# Reshaping a minibinder interface against a Pseudomonas protein

The target, a ketopantoate reductase C-terminal domain-containing protein from Pseudomonas: MTQDIAGSQRHPPSNFAKTPIDEMGLPPHLLNELQVQLDKIHTDATHEMLVHDLIYAKGLLRGLEVGKVLPTSQCLNLLELIENAYVNRDAQLRHGTV

The starting minibinder, 92 residues long: LSHAERVSARAREDGRVKALIEETLRILKKASRDDPLKIAAAEGMKELFYSGEVGVADHFGALLKQVRGVAPGDYDGVKAKVDALLAELQAQ

Predicted structure:
Amino acid sequence: MTQDIAGSQRHPPSNFAKTPIDEMGLPPHLLNELQVQLDKIHTDATHEMLVHDLIYAKGLLRGLEVGKVLPTSQCLNLLELIENAYVNRDAQLRHGTV
Amino acid sequence: LSHAERVSARAREDGRVKALIEETLRILKKASRDDPLKIAAAEGMKELFYSGEVGVADHFGALLKQVRGVAPGDYDGVKAKVDALLAELQAQ
């Protein structure tokens, strides 16, 4: 195991340990597609569009995981990025701030 | 179980829903044969649906709007069929 997890209190919080998407070593075509999906989620004008784009992005990550294109750990990291984008946009739409 | 969870469980067992999902995937795979990421997304959505994720069935028709060779009317038609089937299951 490459992480130093020995029961110490010096365990970085997961929200501070995220690898930037462009530093994950993704193939360029896949990186571009994921950035397109994130951009859609950030800008969706309706909740219906937002839920669709979330499910599509989750489907993409699941298909890449099952097809062994990406390891499960990368898929989990990318899923967190997608879900965080969804939560932020959902809050904006629910409160009418956009 | 919430109402949405019950509807999703019924949808997973409904042969008409299964047939509509397979038709949607067939159309998408024919139109996207040169785009393995779209195929991965569609197969992954099918995996999510059958693994118990709620609300996935509503969105299979919408996959068609992300495919360059598919007319918007085909997207609207598939979405309408999914909505009607899910509404029928919700009424049971």
């Amino acid at each position: 195991m490459t992480q130093d997890i020995a029961g110490s209190q010096r365990h970085p919080p997961s929200n501070f340990a995220k690898t930037p998407i462009d530093e994950m070593g993704l193939p360029p075509h896949l990186l571009n597609e994921l950035q397109v999906q994130l951009d859609k989620i950030h800008t969706d004008a309706t909740h219906e569009m937002l839920v669709h784009d979330l499910i599509y992005a989750k489907g993409l990550l699941r298909g890449l995981e099952v097809g062994k294109v990406l390891p499960t750990s990368q898929c989990l990291n990318l899923l967190e990025l997608i879900e965080n984008a969804y939560v932020n946009r959902d809050a904006q739409l629910r409160h009418g701030t956009v | 179980l919430s109402h949405a969870e019950r509807v999703s469980a019924r949808a997973r067992e409904d042969g008409r829903v299964k047939a509509l999902i397979e038709e949607t995937l067939r159309i998408l795979k024919k139109a996207s044969r040169d785009d393995p990421l779209k195929i991965a997304a569609a197969e992954g959505m099918k995996e999510l649906f059958y693994s118990g994720e709620v609300g996935v069935a509503d969105h299979f028709g919408a996959l068609l709007k992300q495919v360059r060779g598919v007319a918007p009317g085909d997207y609207d038609g598939v979405k309408a069929k999914v909505d009607a089937l899910l509404a029928e299951l919700q009424a049971q």

The target's site is helical. Its Ile55, Tyr56 and Leu60 form a hydrophobic patch beside Gly59 and Gly63, bordered by His52 and the positively charged Lys58 and Arg62. The binder covers it mainly with helices 3 and 4.

All structures and binding effects here are model predictions, so experiments might show something different. Each step is compared with the parent sequence, the best design so far. Replacements are always in the binder, and target residues are labelled as such.

## Helices 3 and 4 across the hydrophobic patch

Step 1, Asp35Leu + Gly44Asp + Leu48Met, is expected to hurt binding greatly, and no reliable binding position emerges. In the parent, Gly44 grazes target Gly59, Arg62 and Gly63. Glycines let helices approach closely, so aspartate may lack room.

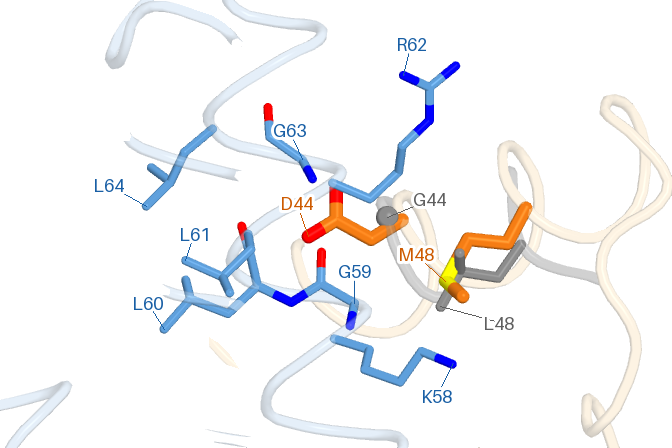
Leu48Met and Gly44Asp overlaid on the parent's pose near target Lys58, Gly59, Arg62 and Gly63, with old side chains gray, new ones orange and target residues blue. Here and below, any dashes link polar atoms that lie close in one sampled model; some don't hold up in repeat predictions, and the text doesn't count them.

Step 2 tries Leu37Tyr + Ala40Thr + Ala41Gly, which is expected to hurt badly. The parent's Leu37 rests against target His29, Leu30, Glu33 and Leu60, and its Ala41 against target Tyr56 and Leu60. The variant's placement is uncertain, but adding hydroxyls and removing a methyl plausibly spoils this largely nonpolar fit.

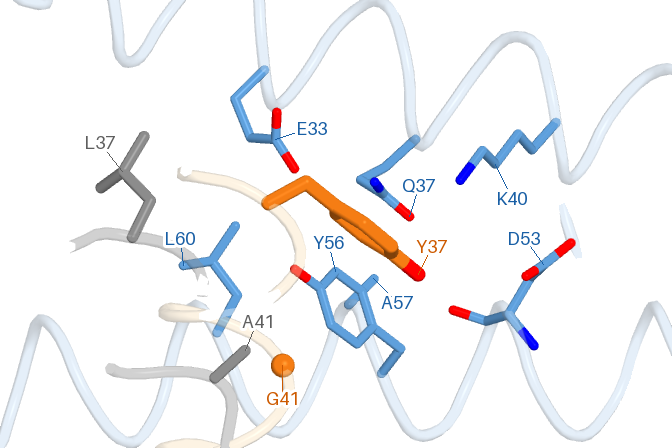
Leu37Tyr and Ala41Gly overlaid near target Glu33, Tyr56 and Leu60.

In step 3, Ala41Asp + Leu48Trp + Gln66Thr is expected to hurt severely, leaving no dependable complex. Aspartate brings charge to a hydrophobic contact, tryptophan is bulky where leucine lies along target Lys58 and Arg62, and threonine may be too short to keep glutamine's hydrogen bond to target His52.

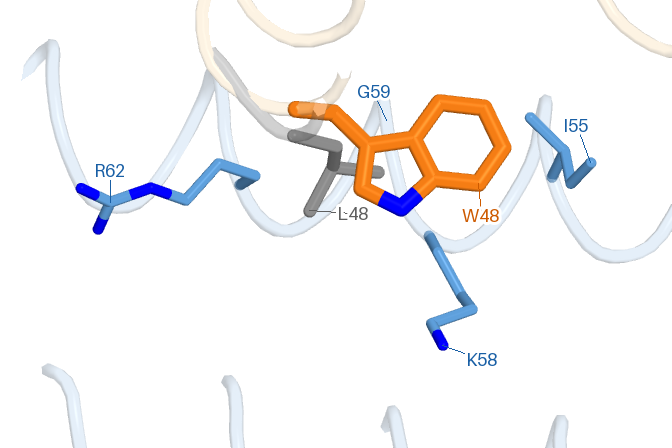
Leu48Trp superimposed beside target Ile55, Lys58 and Arg62.

Met45Trp + Val56Tyr + His59Arg, step 4, is expected to hurt substantially. All three original side chains touch target Ile55, and all three grow. Crowding is a reasonable guess, though the new contacts cannot be established.

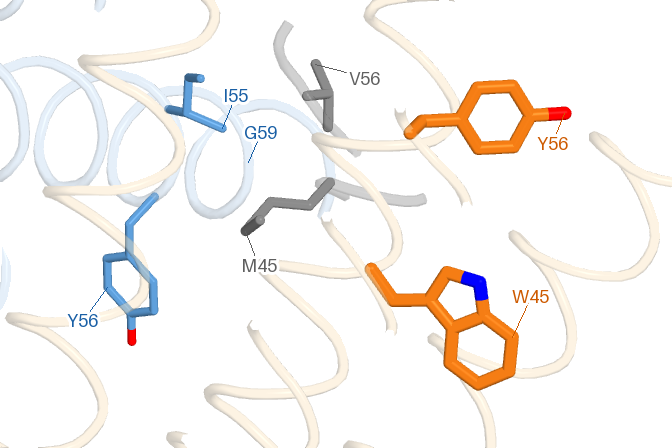
Met45Trp and Val56Tyr overlaid near target Ile55, Tyr56 and Gly59.

Step 5 introduces Gly44Thr + Leu48Ser + His59Thr and is expected to hurt greatly. The binder finds no clear position. Threonine adds a branch at the close approach of Gly44, while the shorter residues at 48 and 59 probably give up packing on target Lys58 and His52, respectively.

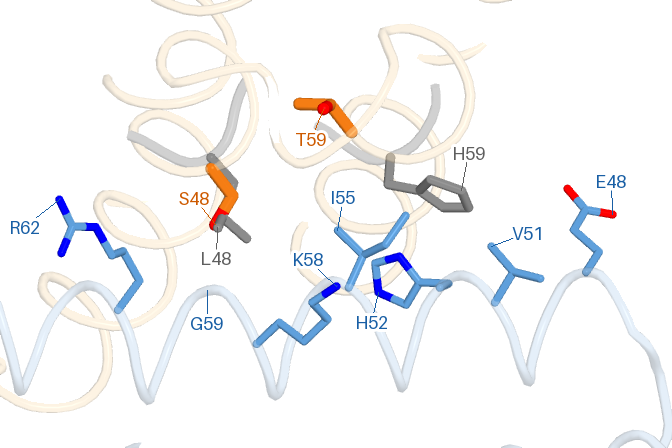
His59Thr and Leu48Ser superimposed near target His52, Ile55, Lys58 and Arg62.

With Leu37Arg + Lys38Leu + Val56Met, step 6 is expected to hurt markedly. No trustworthy arrangement results. One possible cost is arginine's charge where leucine meets target Leu30 and Leu60.

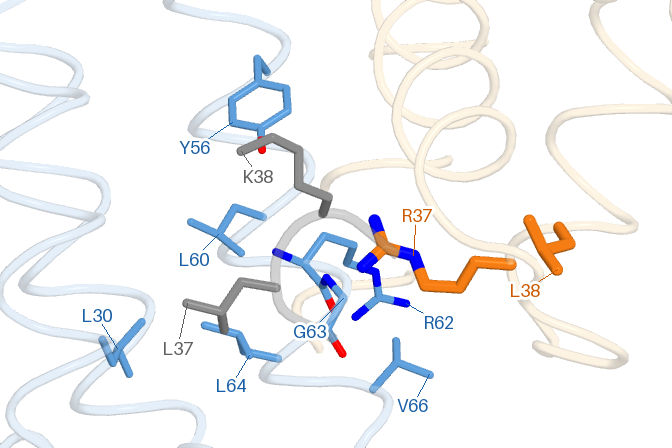
Leu37Arg and Lys38Leu overlaid near target Leu30, Tyr56 and Leu60.

## The rim of the site and the binder's outer surface

Step 7, Ala31Lys + Ala40Val + Ser51Glu, is expected to help. Alanine at 40 touches only target Gly63, whereas valine also reaches target Leu60 and Leu64. It resembles step 2's threonine in shape but is wholly nonpolar, which probably suits those leucines. Ser51 has no lasting contact, but glutamate forms a salt bridge with target Arg62.

Meanwhile, binder Glu47 loses its own bridge to that arginine, Gln66 loses its hydrogen bond to target His52, and position 31 stays off the interface. No replacement can be credited alone, and all three enter the parent sequence.

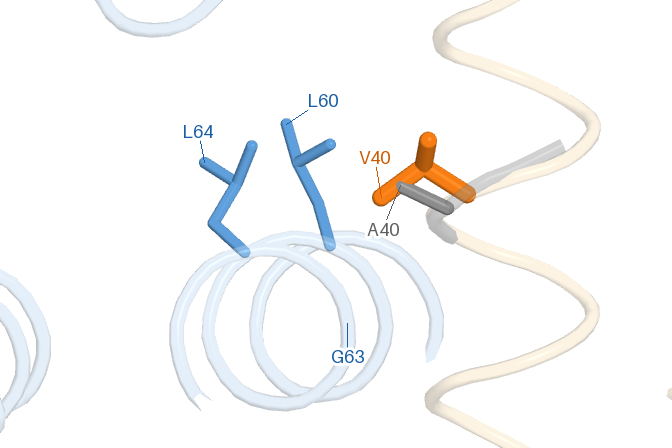
Ala40Val with target Leu60, Gly63 and Leu64.

Step 8, Ser32Ala + Asp58His + Gln90Arg, is expected to hurt greatly. None of these positions steadily touches the target before or after. Binder Glu47 loses the contact it now makes with target Val66, but that hardly explains so large a change.

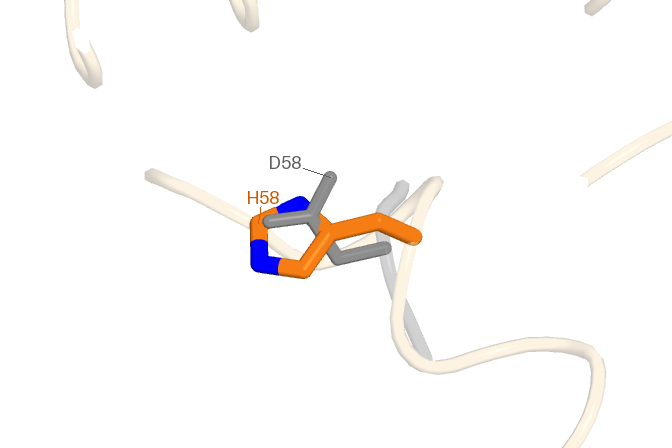
Asp58His, with no target residue near enough to draw.

## Around target Gly59, Ile55 and Tyr56

In step 9, Gly44Glu + Val56Leu + His59Ser is expected to hurt badly, with no credible docking. Glutamate may not fit where glycine does, and serine is unlikely to match histidine's reach across target Val51, His52 and Ile55.

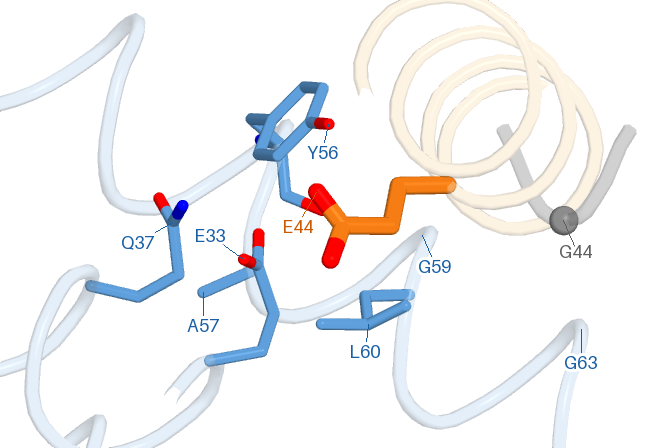
Gly44Glu overlaid near target Gly59, Leu60 and Gly63.

Lys38Ala + Gly44Gln + Leu48Asn follows as step 10 and is expected to hurt severely. In this parent, Lys38 leans on target Tyr56, which alanine may not reach. The new geometry is unresolved, but glutamine is neutral, so any trouble at position 44 need not come from charge.

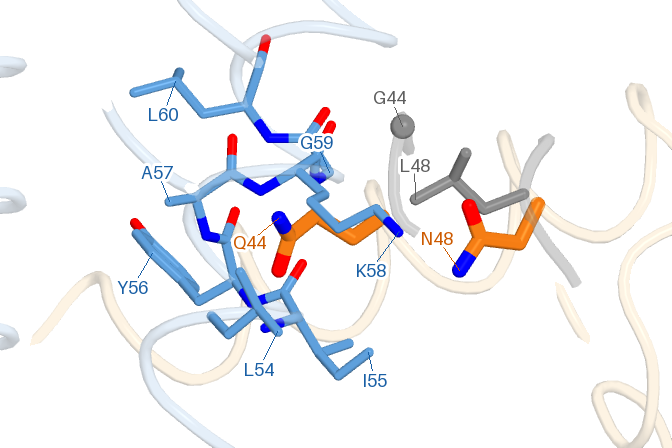
Leu48Asn and Gly44Gln superimposed near target Ile55, Lys58 and Gly59.

Step 11 combines Ala41Asp + Leu48Ile + Val56Pro and is expected to hurt substantially. The binder cannot be placed reliably. Aspartate again risks burying charge against target Tyr56 and Leu60, while proline may alter the backbone where valine meets target Ile55.

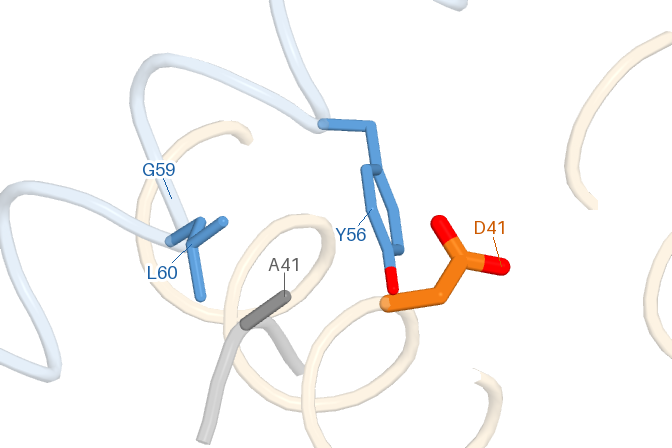
Ala41Asp overlaid beside target Tyr56, Gly59 and Leu60.

For step 12, Leu37Phe + Met45Glu + Glu51Lys is expected to hurt greatly. Although the new contacts are unknown, two charges look unsuitable: glutamate replaces the methionine covering target Ile55 and Tyr56, and lysine replaces the acidic partner of target Arg62.

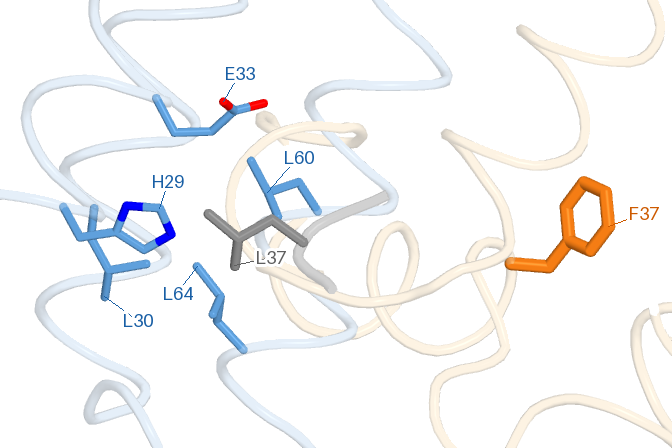
Leu37Phe superimposed near target His29, Leu30, Glu33 and Leu60.

Step 13, Met45Thr + Glu53Gln + Val56Leu, is expected to hurt heavily and yields no settled binding mode. Threonine has less reach than methionine toward the hydrophobic patch, and neutral glutamine cannot keep the salt bridge from Glu53 to target Lys58.

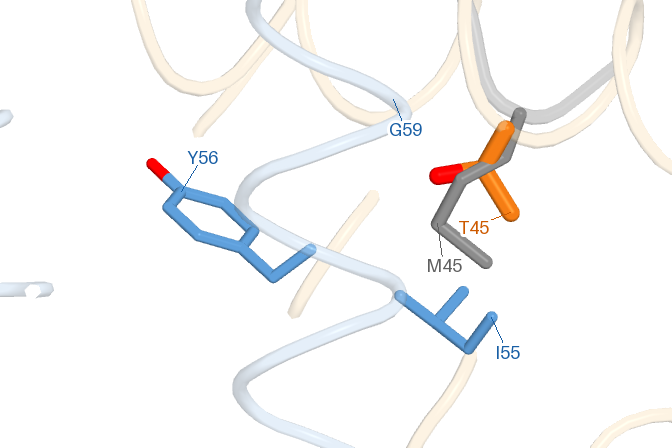
Met45Thr with target Ile55, Tyr56 and Gly59.

## The two ends of helix 3

Leu37Phe + Glu47Asp + Glu51Leu, step 14, is expected to hurt greatly. Phenylalanine keeps leucine's contacts with target Glu33 and Leu60 but loses target His29 and Leu30. Leu51 only brushes target Arg62, while Asp47 takes over the salt bridge. The binder shifts, and its Val56 leaves target Ile55. Keeping a bridge apparently does not make up for the lost packing.

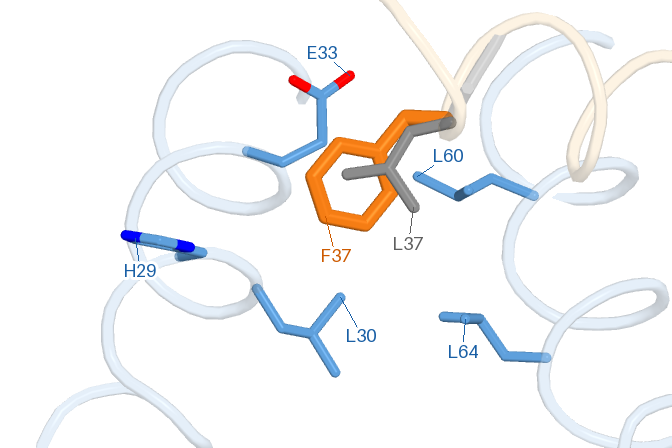
Leu37Phe with target His29, Leu30, Glu33 and Leu60.

Step 15 tries Leu37Asn + Gly44Asn + Ala62Ser, which is expected to hurt badly. No convincing complex forms. Ala62 only skims target His52, so the likelier costs are a polar amide in leucine's place and added bulk at Gly44.

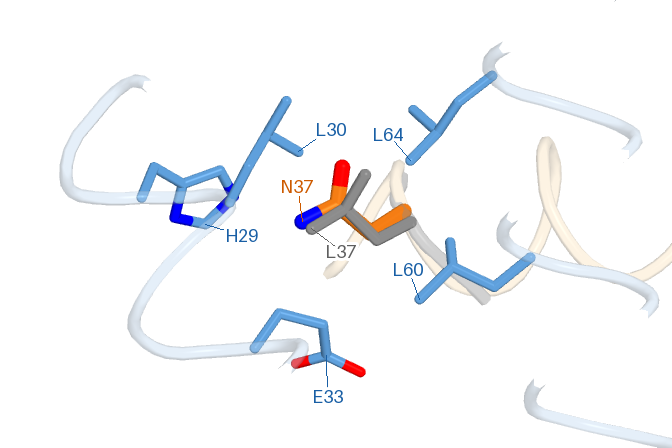
Leu37Asn overlaid near target His29, Leu30, Glu33 and Leu60.

In step 16, Glu47Leu + Leu48Arg + Glu53Leu is expected to hurt severely. Two acids disappear, including the partner of target Lys58, and a positive charge arrives where Leu48 lies against target Lys58 and Arg62. Repulsion is plausible, though the binder's position is uncertain.

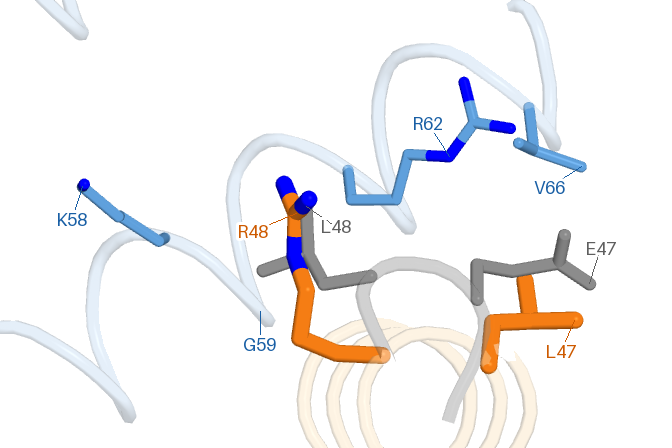
Leu48Arg and Glu47Leu with target Lys58, Arg62 and Val66.

With Lys38Arg + Leu48Val + Glu53Tyr, step 17 is expected to hurt markedly, and the docking is unreliable. Valine may be too short to span the hydrocarbon stems of target Lys58 and Arg62, and tyrosine lacks glutamate's charge for a salt bridge.

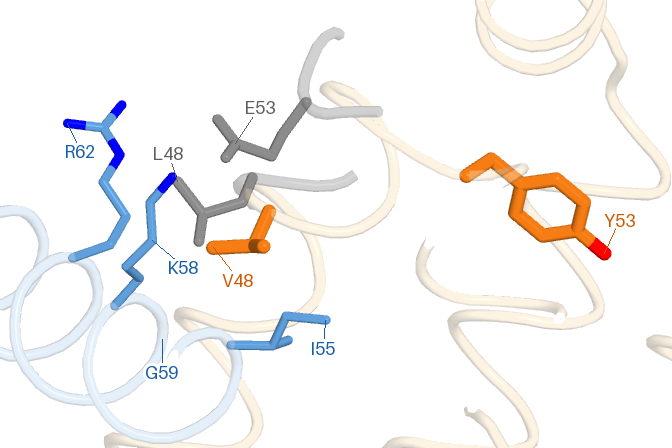
Leu48Val and Glu53Tyr with target Ile55, Lys58 and Arg62.

Step 18, Leu37Met + Lys38Thr + Gly44Gln, is expected to hurt substantially, leaving the interface undefined. Methionine stays hydrophobic but lacks leucine's branched shape, threonine may miss target Tyr56, and glutamine may crowd the target's glycines.

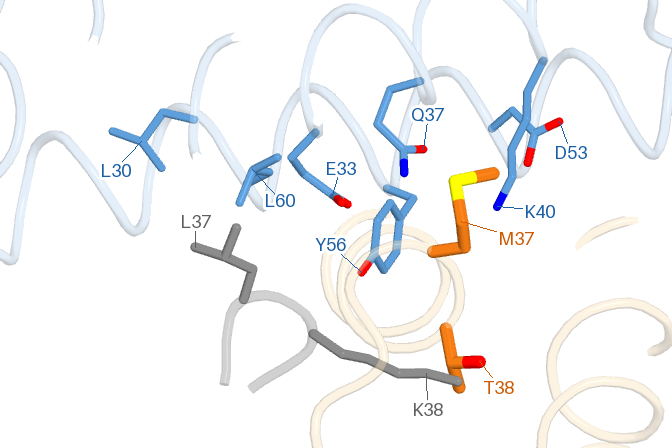
Leu37Met and Lys38Thr overlaid near target Leu30, Tyr56 and Leu60.

## Along helix 4

Step 19, Lys30Glu + Asp58His + Gly69Glu, is expected to help. Asp58 has no lasting contact, whereas histidine settles against target Val51 and Ile55. Glu69 comes into light contact with target Lys40, and position 30 stays off the interface.

Elsewhere, binder Val54 and Ala62 gain packing on target Ile55 as binder Val56 loses it. Glu47 leaves target Val66, Glu53 loses its bridge to target Lys58, and Lys65 approaches the like charge of target Lys40. The new packing may outweigh these costs. Asp58His also appears in step 8 without reaching the target, so its role seems to depend on the accompanying replacements. All three are kept.

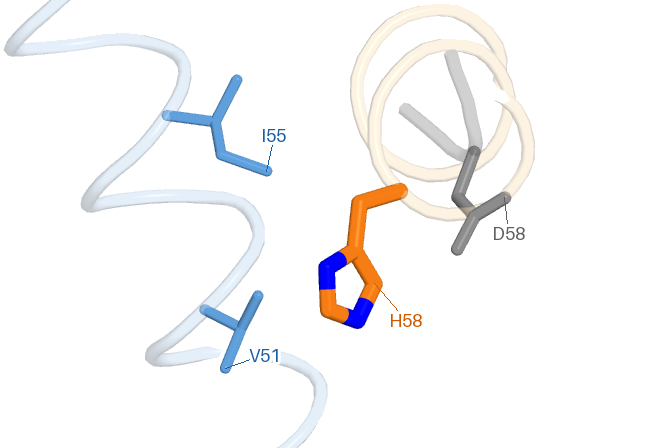
Asp58His with target Val51 and Ile55.

## The interface as a whole

The best design combines steps 7 and 19, Lys30Glu + Ala31Lys + Ala40Val + Ser51Glu + Asp58His + Gly69Glu. Together these are expected to help greatly relative to the start, and the interface is predicted with confidence.

Its sequence: LSHAERVSARAREDGRVKALIEETLRILKEKSRDDPLKIVAAEGMKELFYEGEVGVAHHFGALLKQVREVAPGDYDGVKAKVDALLAELQAQ

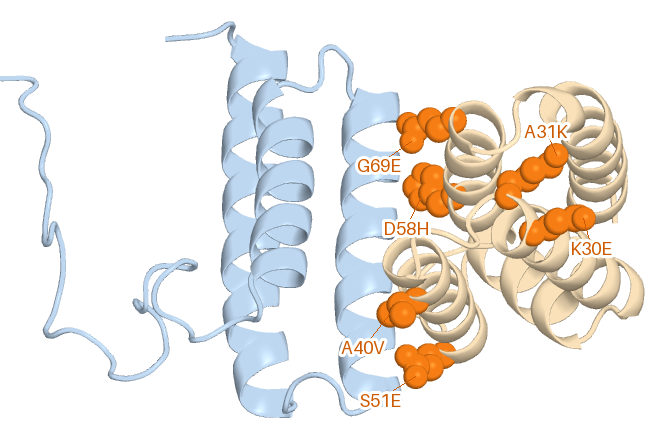
The final complex, with the target pale blue, the binder pale orange and side chains that differ from the start as orange spheres.

The predictions favor a closely fitted nonpolar face on helix 3: Leu37 against target Leu30 and Leu60, Val40 against target Leu60 and Leu64, small Ala41 beside target Tyr56, and Met45 across target Ile55 and Tyr56. Gly44 appears to leave room for the target's helix. At the basic rim, they favor Leu48 along target Lys58 and Arg62, with an acid such as Glu51 pairing with that arginine.

In and beside helix 4, the favored design surrounds target Ile55 with Val54, His58 and Ala62, rests Gln66 on target Tyr56, and pairs Lys65 with target Asp53.

Because replacements always come in groups, advice on single positions remains an inference. The predictions argue against larger polar residues at binder position 44, charge at 37, 41 or 45, reshaping Leu37, Met45 or Leu48, and positive charge facing target Lys58 and Arg62.